Researcher: The surface this nanobody covers is a helical patch, with neighbouring loops and the start of the chain, on a UDP-N-acetylglucosamine kinase from unclassified Candidatus Saccharibacteria.

The target sequence, possibly one domain of the protein, is: MRTTEIIGLAGTNGSGKDTLGDLRHELQGSRKVSLSDILRTEATRRDQTHERENLRAISTEWGRQMGAGALSLMTLREHWETNGIEYGLSIVSVRRPDEARAIQEQGGTVIWIDAPREVRYQRVQAGARDRIDDQVTYEQFLAQEYIEMYPETDDPFAVNMAGVRDISDIHLVNNFGSKDEYEDFLVKNFKLPELRRK

The starting nanobody is: QVQLVESGGGLVQAGGSLRLSCAASGFTSGIFFMAWYRQAPGKEREWVAAINVKFDSTKYADSVKGRFTISRDNAKNTVYLQMNSLKPEDTAVYYCYVFRRRSYWGQGTQVTVSA

Folding the sequences together gives this model.
Amino acid sequence: MRTTEIIGLAGTNGSGKDTLGDLRHELQGSRKVSLSDILRTEATRRDQTHERENLRAISTEWGRQMGAGALSLMTLREHWETNGIEYGLSIVSVRRPDEARAIQEQGGTVIWIDAPREVRYQRVQAGARDRIDDQVTYEQFLAQEYIEMYPETDDPFAVNMAGVRDISDIHLVNNFGSKDEYEDFLVKNFKLPELRRK
Amino acid sequence: QVQLVESGGGLVQAGGSLRLSCAASGFTSGIFFMAWYRQAPGKEREWVAAINVKFDSTKYADSVKGRFTISRDNAKNTVYLQMNSLKPEDTAVYYCYVFRRRSYWGQGTQVTVSA
């Protein structure tokens, strides 16, 4: 993968969907931008909390102005104006089909990353164990995921992860025995510079 | 089949002008980046100018700003590079470039600027 490539990263929670963006940043110096952080940053600028309702209101407002791919378009425009075509970009937290399409229209590749449900739940639980208040049951995890995957709305601005999956250019399954094995696979599969581990 | 065909290169005296063209075929509608790169003998390939169709925006390397103009014919998928006030240091092979999931390069056209 060239240092100047643009990618979008999407996938299920606990799948390791950000890992390729992290490797590109570490090994190639590519920017990594989270679309979710853009909303949180704007909410803070407006002196608003990061509650779902506030973030959704911002997303809807920008969606009406620029279309449902607004977060990706804002990121892609800023990257173009700042860096031209000389620097790579990994856009993470792609959750809407039009966000993915905006990346593809700028010559980017959208990658969907998944893993077995039980493995993903265990990874989410391990992270939540460091913050005891954030633990969820397996049933809660599946229910929350289902709502994001298959929204019961025609709202073009809603999160629609299945829609992102269906238009993604590459589909990967992270079913490796360790993070090191997964990273080695990504380095080899995407022709990144080799990792050094001690 | 993707094909990029450059034309318009040649020999010109310093201070002169040339216009390069690149016809792009084999792409689906919606080419989003078109660019010119150049490579002088013994140097790495460098970008010269690019056009982003979605943002209706052009970018130029500092070395060519104000002298070169990139443009596009929307109907023909053709990109142009108007090169004015040419200098000997502009001597290079000029490549047409399209990026879509991977790089596509033309064969190159030689531009030689004599002192």

Numbering runs sequentially along each chain, with no antibody scheme. How do the two meet?

Modeller: Every structure here, and every shift in binding, comes from computation without experimental confirmation. The binder's F33, A50, N52, F55, S57 and K59 gather around W80 on a target helix. N52 hydrogen bonds to the target's Q106, and K59 to the backbone of its E81. In CDR1, F32 touches the target's E105. In CDR3, F99 meets the target's R2 and G107, and R101 forms a salt bridge with its D169.

Researcher: The first step is N to S at position 52, in CDR2. What happens?

Modeller: The variant is predicted to bind worse. Serine still touches the target's W80 but loses the hydrogen bond to Q106, probably because it is too short. Nearby contacts rearrange, with the binder's F32 leaving E105 for the target's I6 and H79, and its G30 gaining a backbone hydrogen bond to G107. These apparently do not compensate, and N52 stays.

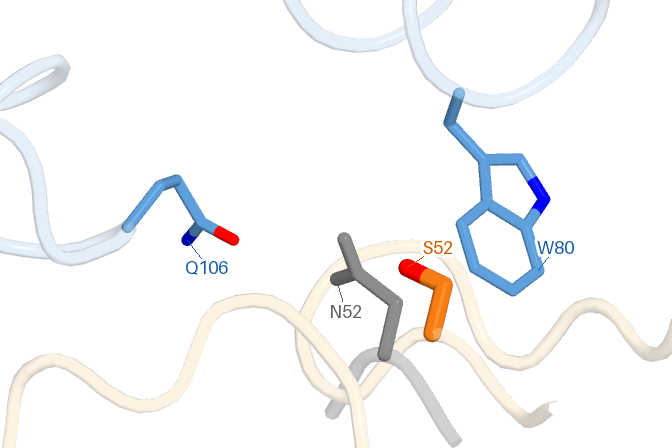
N to S at position 52 near the target's W80 and Q106, with the old side chain gray, the new one orange and target residues blue. Here and below, any dashes link polar atoms that lie close in one sampled model; a bond that most other predictions lack is treated as absent in the text.

Researcher: What about K to N at position 59, also in CDR2?

Modeller: Predicted binding is much weaker. Lysine lies along the target's W80 and E81 and hydrogen bonds to the E81 backbone. With asparagine there is no reliable placement of the binder, so I can only infer that lysine's reach, and perhaps its positive charge beside a glutamate, is needed. K59 is retained.

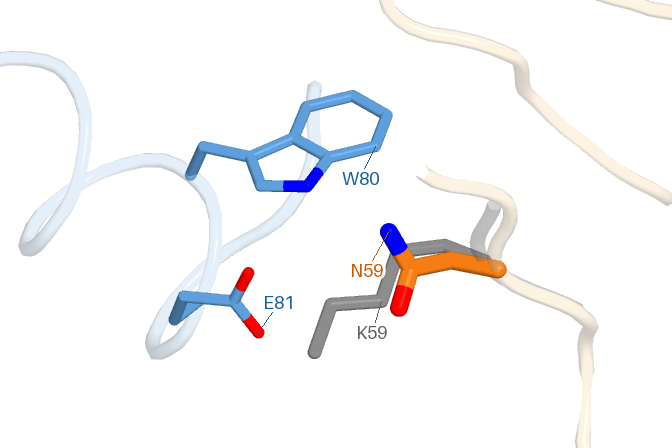
K to N at position 59, laid onto the parent's pose, with the target's W80 and E81.

Researcher: And N to V at position 52?

Modeller: That is predicted to destabilize the complex severely, and the binder's position becomes uncertain. Valine cannot supply asparagine's hydrogen bond to the target's Q106, and its branching close to the backbone may fit poorly beside W80. The parent sequence stands.

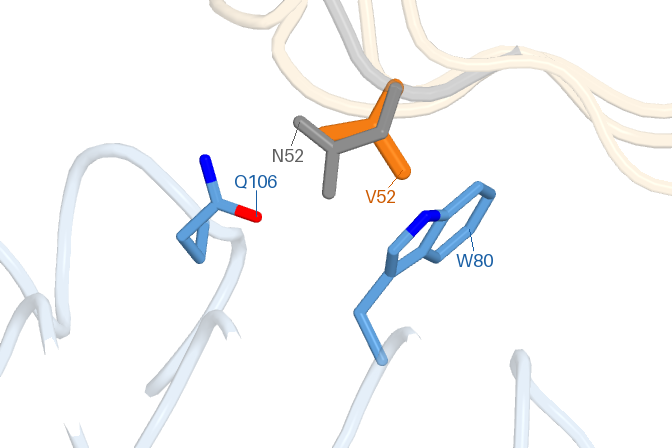
N to V at position 52, overlaid on the parent's pose beside the target's W80 and Q106.

Researcher: In CDR3, what does S to Q at position 103 do?

Modeller: Predicted binding is essentially unchanged. Serine has no lasting contact with the target, while the longer glutamine reaches its R2. That peripheral touch seems to add little, and the substitution is not carried forward.

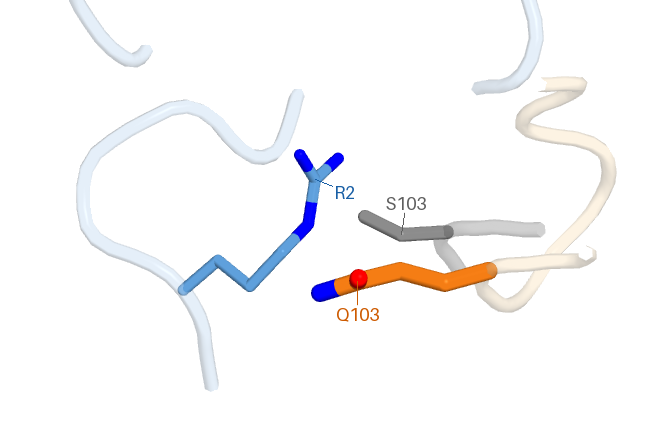
S to Q at position 103, with the target's R2.

Researcher: Staying in that loop, how does R to S at position 100 fare?

Modeller: This variant is predicted to bind better. Arginine makes no consistent target contact, and serine only grazes the target's G107. The larger changes lie elsewhere: the binder's F32 leaves E105 and settles against the target's I6, H79 and W80, while F55 loses touch with Q106 and F99 with G107. Removing a long, charged side chain may let the binder sit differently, giving F32 more hydrophobic surroundings. The parent sequence now includes S100.

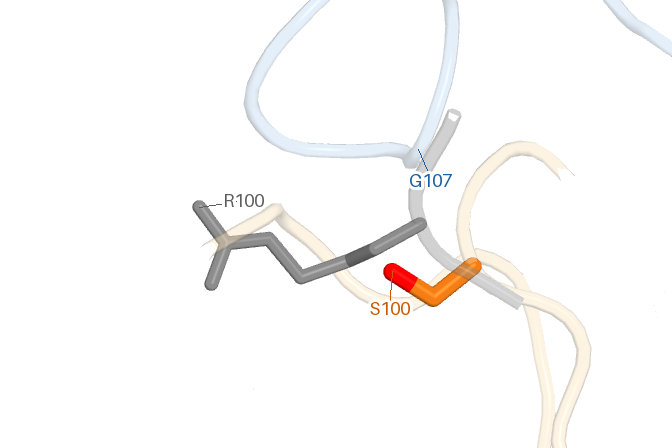
R to S at position 100, with the target's G107.

Researcher: On that parent, what comes of N to L at position 52?

Modeller: It is predicted to bind far more weakly, with no dependable arrangement of the complex. Leucine is close to asparagine in size but cannot hydrogen bond to the target's Q106. Together with serine and valine, this suggests the position needs both a polar group and the reach to use it. Asparagine remains.

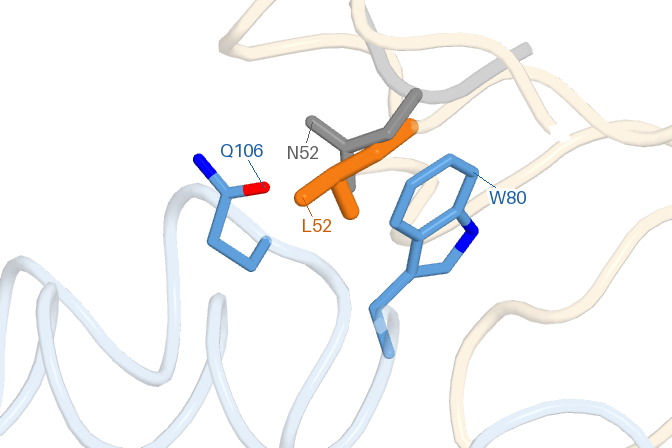
N to L at position 52, with the target's W80 and Q106.

Researcher: What is the effect of F to W at position 55, in CDR2?

Modeller: The variant is predicted to bind about as well as the parent. Both rings rest against L76 and R77 on the target helix. The larger one fits but finds no new partner, and F55 is kept.

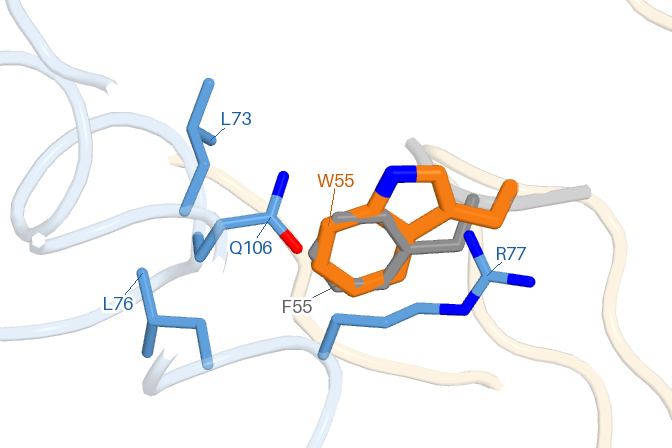
F to W at position 55, with the target's L73, L76, R77 and Q106.

Researcher: Suppose we take S to K at position 100.

Modeller: Predicted binding is weaker. Serine's light touch on the target's G107 disappears, lysine finds no stable partner, and the binder shifts. Its F32 withdraws from the target's I6, H79 and W80 and returns to E105, while F55 regains Q106 and F99 regains G107. This resembles the arrangement with arginine, so a long, positive side chain here seems unfavorable. S100 stays.

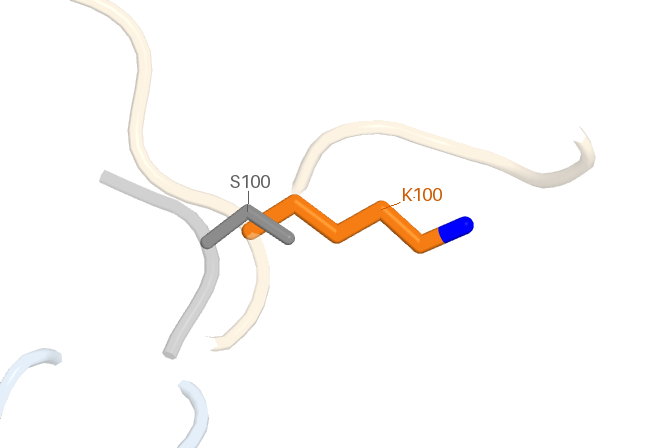
S to K at position 100, with the old binder laid onto the new pose and no target residue close enough to draw.

Researcher: How about F to Q at position 55?

Modeller: That substitution is predicted to destabilize the complex greatly. Phenylalanine covers the target's L76 and R77, whereas the glutamine variant has no trustworthy pose. Since tryptophan is tolerated, the likely need is a broad ring against the leucine and the arginine's hydrocarbon stem. The parent keeps F55.

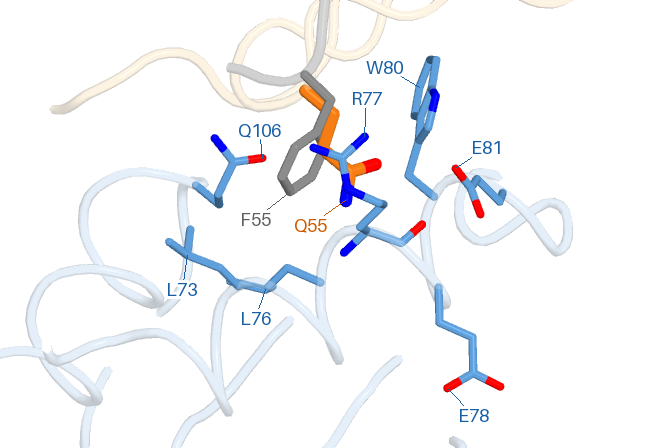
F to Q at position 55, laid onto the parent's pose, with the target's L73, L76, R77, E78, W80, E81 and Q106.

Researcher: What follows from I to P at position 51, in CDR2?

Modeller: The variant is predicted to bind much worse, and cannot be placed with confidence. Isoleucine only brushes the target's W80, which hardly explains so large a loss. Proline restricts the backbone and removes its amide hydrogen, so it may distort the segment that presents the binder's N52. I51 is retained.

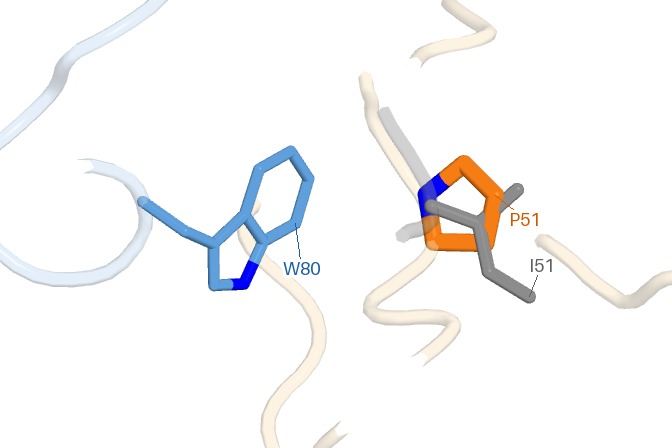
I to P at position 51, superimposed on the parent's pose, with the target's W80.

Researcher: And F to P at position 99, in CDR3?

Modeller: Predicted binding stays about level. In the parent, phenylalanine lies against the target's T4 and E5, whereas proline just skims Q106 and G107. The binder's F32 trades I6, H79 and W80 for E105, and F55 regains Q106. The contacts do not explain why this costs nothing overall, and they caution against reading too much into F32's position alone. The parent sequence is unchanged.

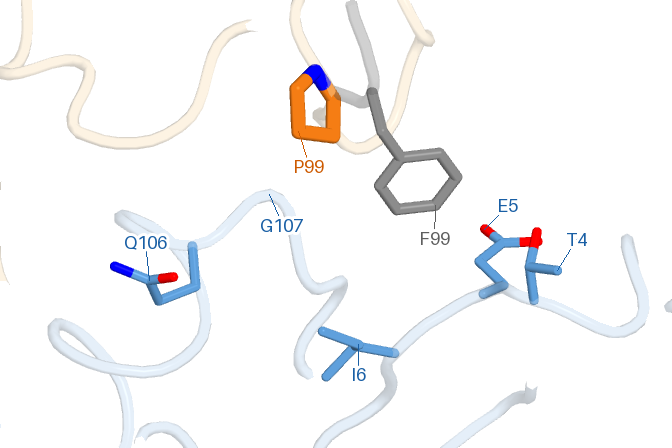
F to P at position 99, with the target's T4, E5, I6, Q106 and G107.

Researcher: Turning to CDR1, what does F to W at position 32 do?

Modeller: It is predicted to stabilize the complex. Tryptophan keeps phenylalanine's contacts with the target's I6, H79, W80 and Q106, and also reaches L76. Its backbone now hydrogen bonds to the backbone of Q106, although the binder's A50 loses contact with W80. The larger ring probably fills this partly hydrophobic site more completely. W32 joins S100 in the parent sequence.

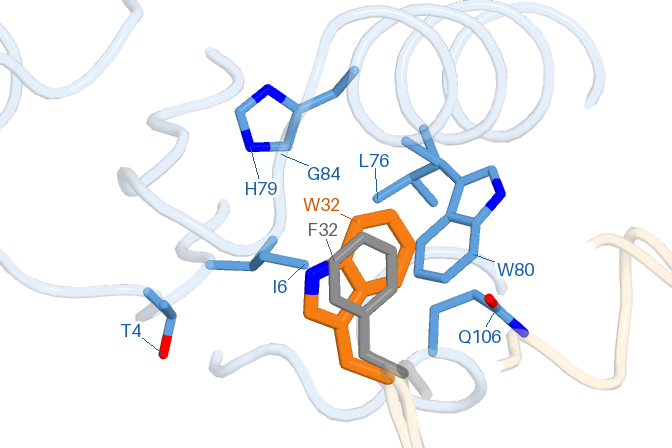
F to W at position 32, with the target's T4, I6, L76, H79, W80, G84 and Q106.

Researcher: What happens with R to I at position 101, in CDR3?

Modeller: Predicted binding is far weaker. Arginine forms a salt bridge with the target's D169, a hydrogen bond to the G108 backbone, and a backbone-to-backbone hydrogen bond with G107. Isoleucine holds no steady contact at all. The binder's N52 also loses its bond to Q106, and S57 its packing against W80. R101 appears to anchor the wider interface, and it stays.

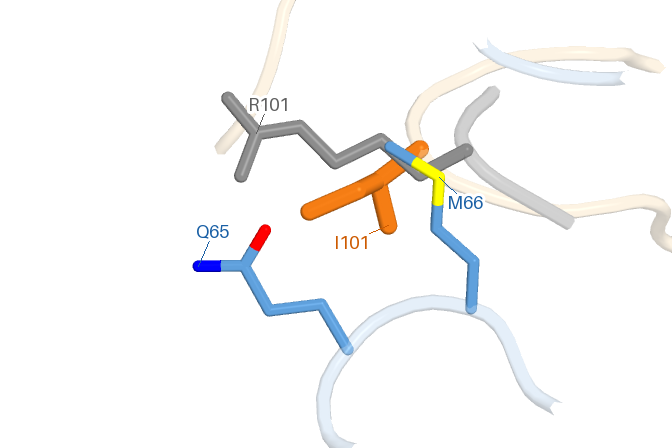
R to I at position 101, with the old binder laid onto the new pose and the target's Q65 and M66 drawn.

Researcher: What about F to Q at position 99?

Modeller: This variant is predicted to bind more tightly. Glutamine preserves the contacts with the target's T4 and E5 and adds a hydrogen bond to T4, while the binder's F55 regains Q106. That polar stretch plausibly suits an amide better than a ring, which also fits proline's neutral result. Q99 is carried forward with W32 and S100.

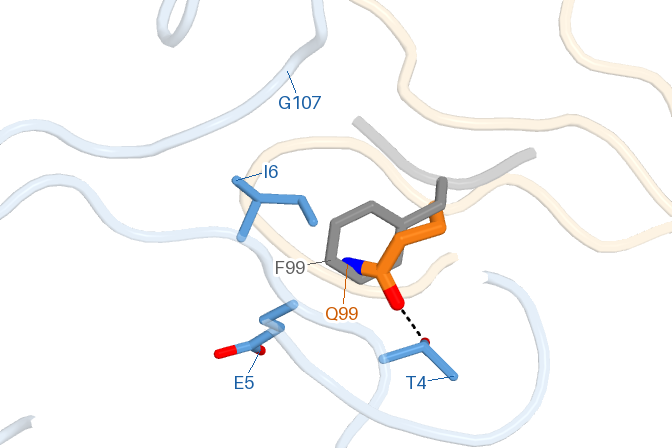
F to Q at position 99, with the target's T4, E5, I6 and G107.

Researcher: And G to T at position 30, in CDR1?

Modeller: Here the variant is predicted to bind worse. Glycine lightly touches the target from Q104 to G107, and threonine presses more firmly against E105 and Q106. But the binder's W32 loses contact with H79, along with the hydrogen bonds it makes in the parent to the backbones of G84 and Q106. Added bulk or reduced flexibility probably unseats the tryptophan. G30 is kept.

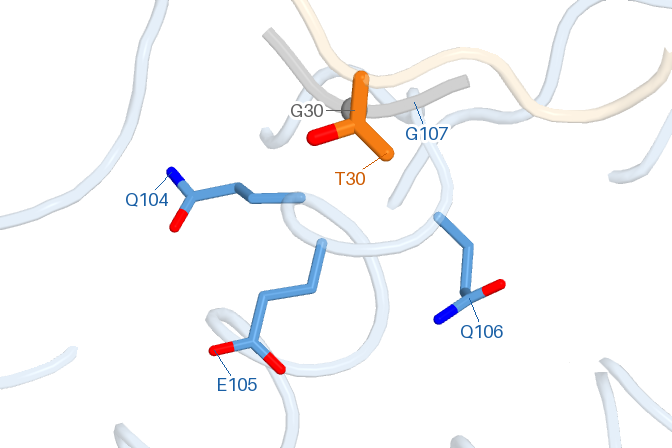
G to T at position 30, with the target's Q104, E105, Q106 and G107.

Researcher: Which design comes out best overall?

Modeller: The one combining R to S at position 100, F to W at position 32 and F to Q at position 99. It is predicted to bind far better than the starting nanobody, with a confidently modelled interface.

Its sequence is: QVQLVESGGGLVQAGGSLRLSCAASGFTSGIWFMAWYRQAPGKEREWVAAINVKFDSTKYADSVKGRFTISRDNAKNTVYLQMNSLKPEDTAVYYCYVQSRRSYWGQGTQVTVSA

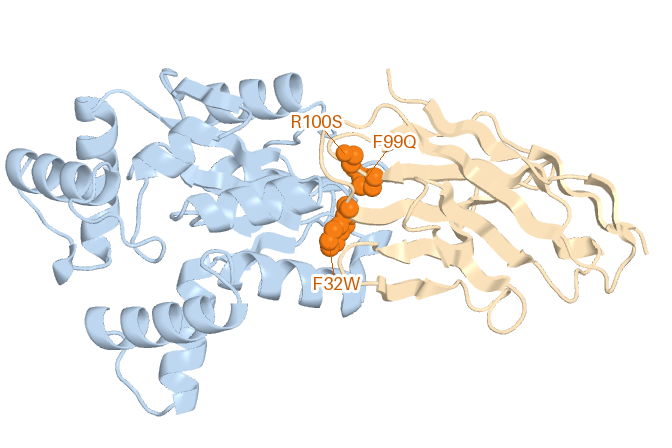
The whole final complex, with the target pale blue, the binder pale orange and the side chains that differ from the start as orange spheres.

Researcher: So what does this target want from a binder?

Modeller: The predictions favor aromatic cover over the helix that carries the target's W80: tryptophan at binder position 32, reaching I6, L76 and H79, and phenylalanine or tryptophan at 55, over L76 and R77. Around these they favor well-placed polar groups, with the binder's N52 bonding to Q106, K59 to the E81 backbone and Q99 to T4, and R101 pairing with D169. Small residues, glycine at 30 and serine at 100, seem to let those anchors settle.

They disfavor shortening 52 or 59, aliphatic replacements at 52 or 101, removing the ring at 55, proline at 51, threonine at 30, and a long positive side chain at 100. Extra contact alone, as at 30 or 103, does not bring stronger predicted binding.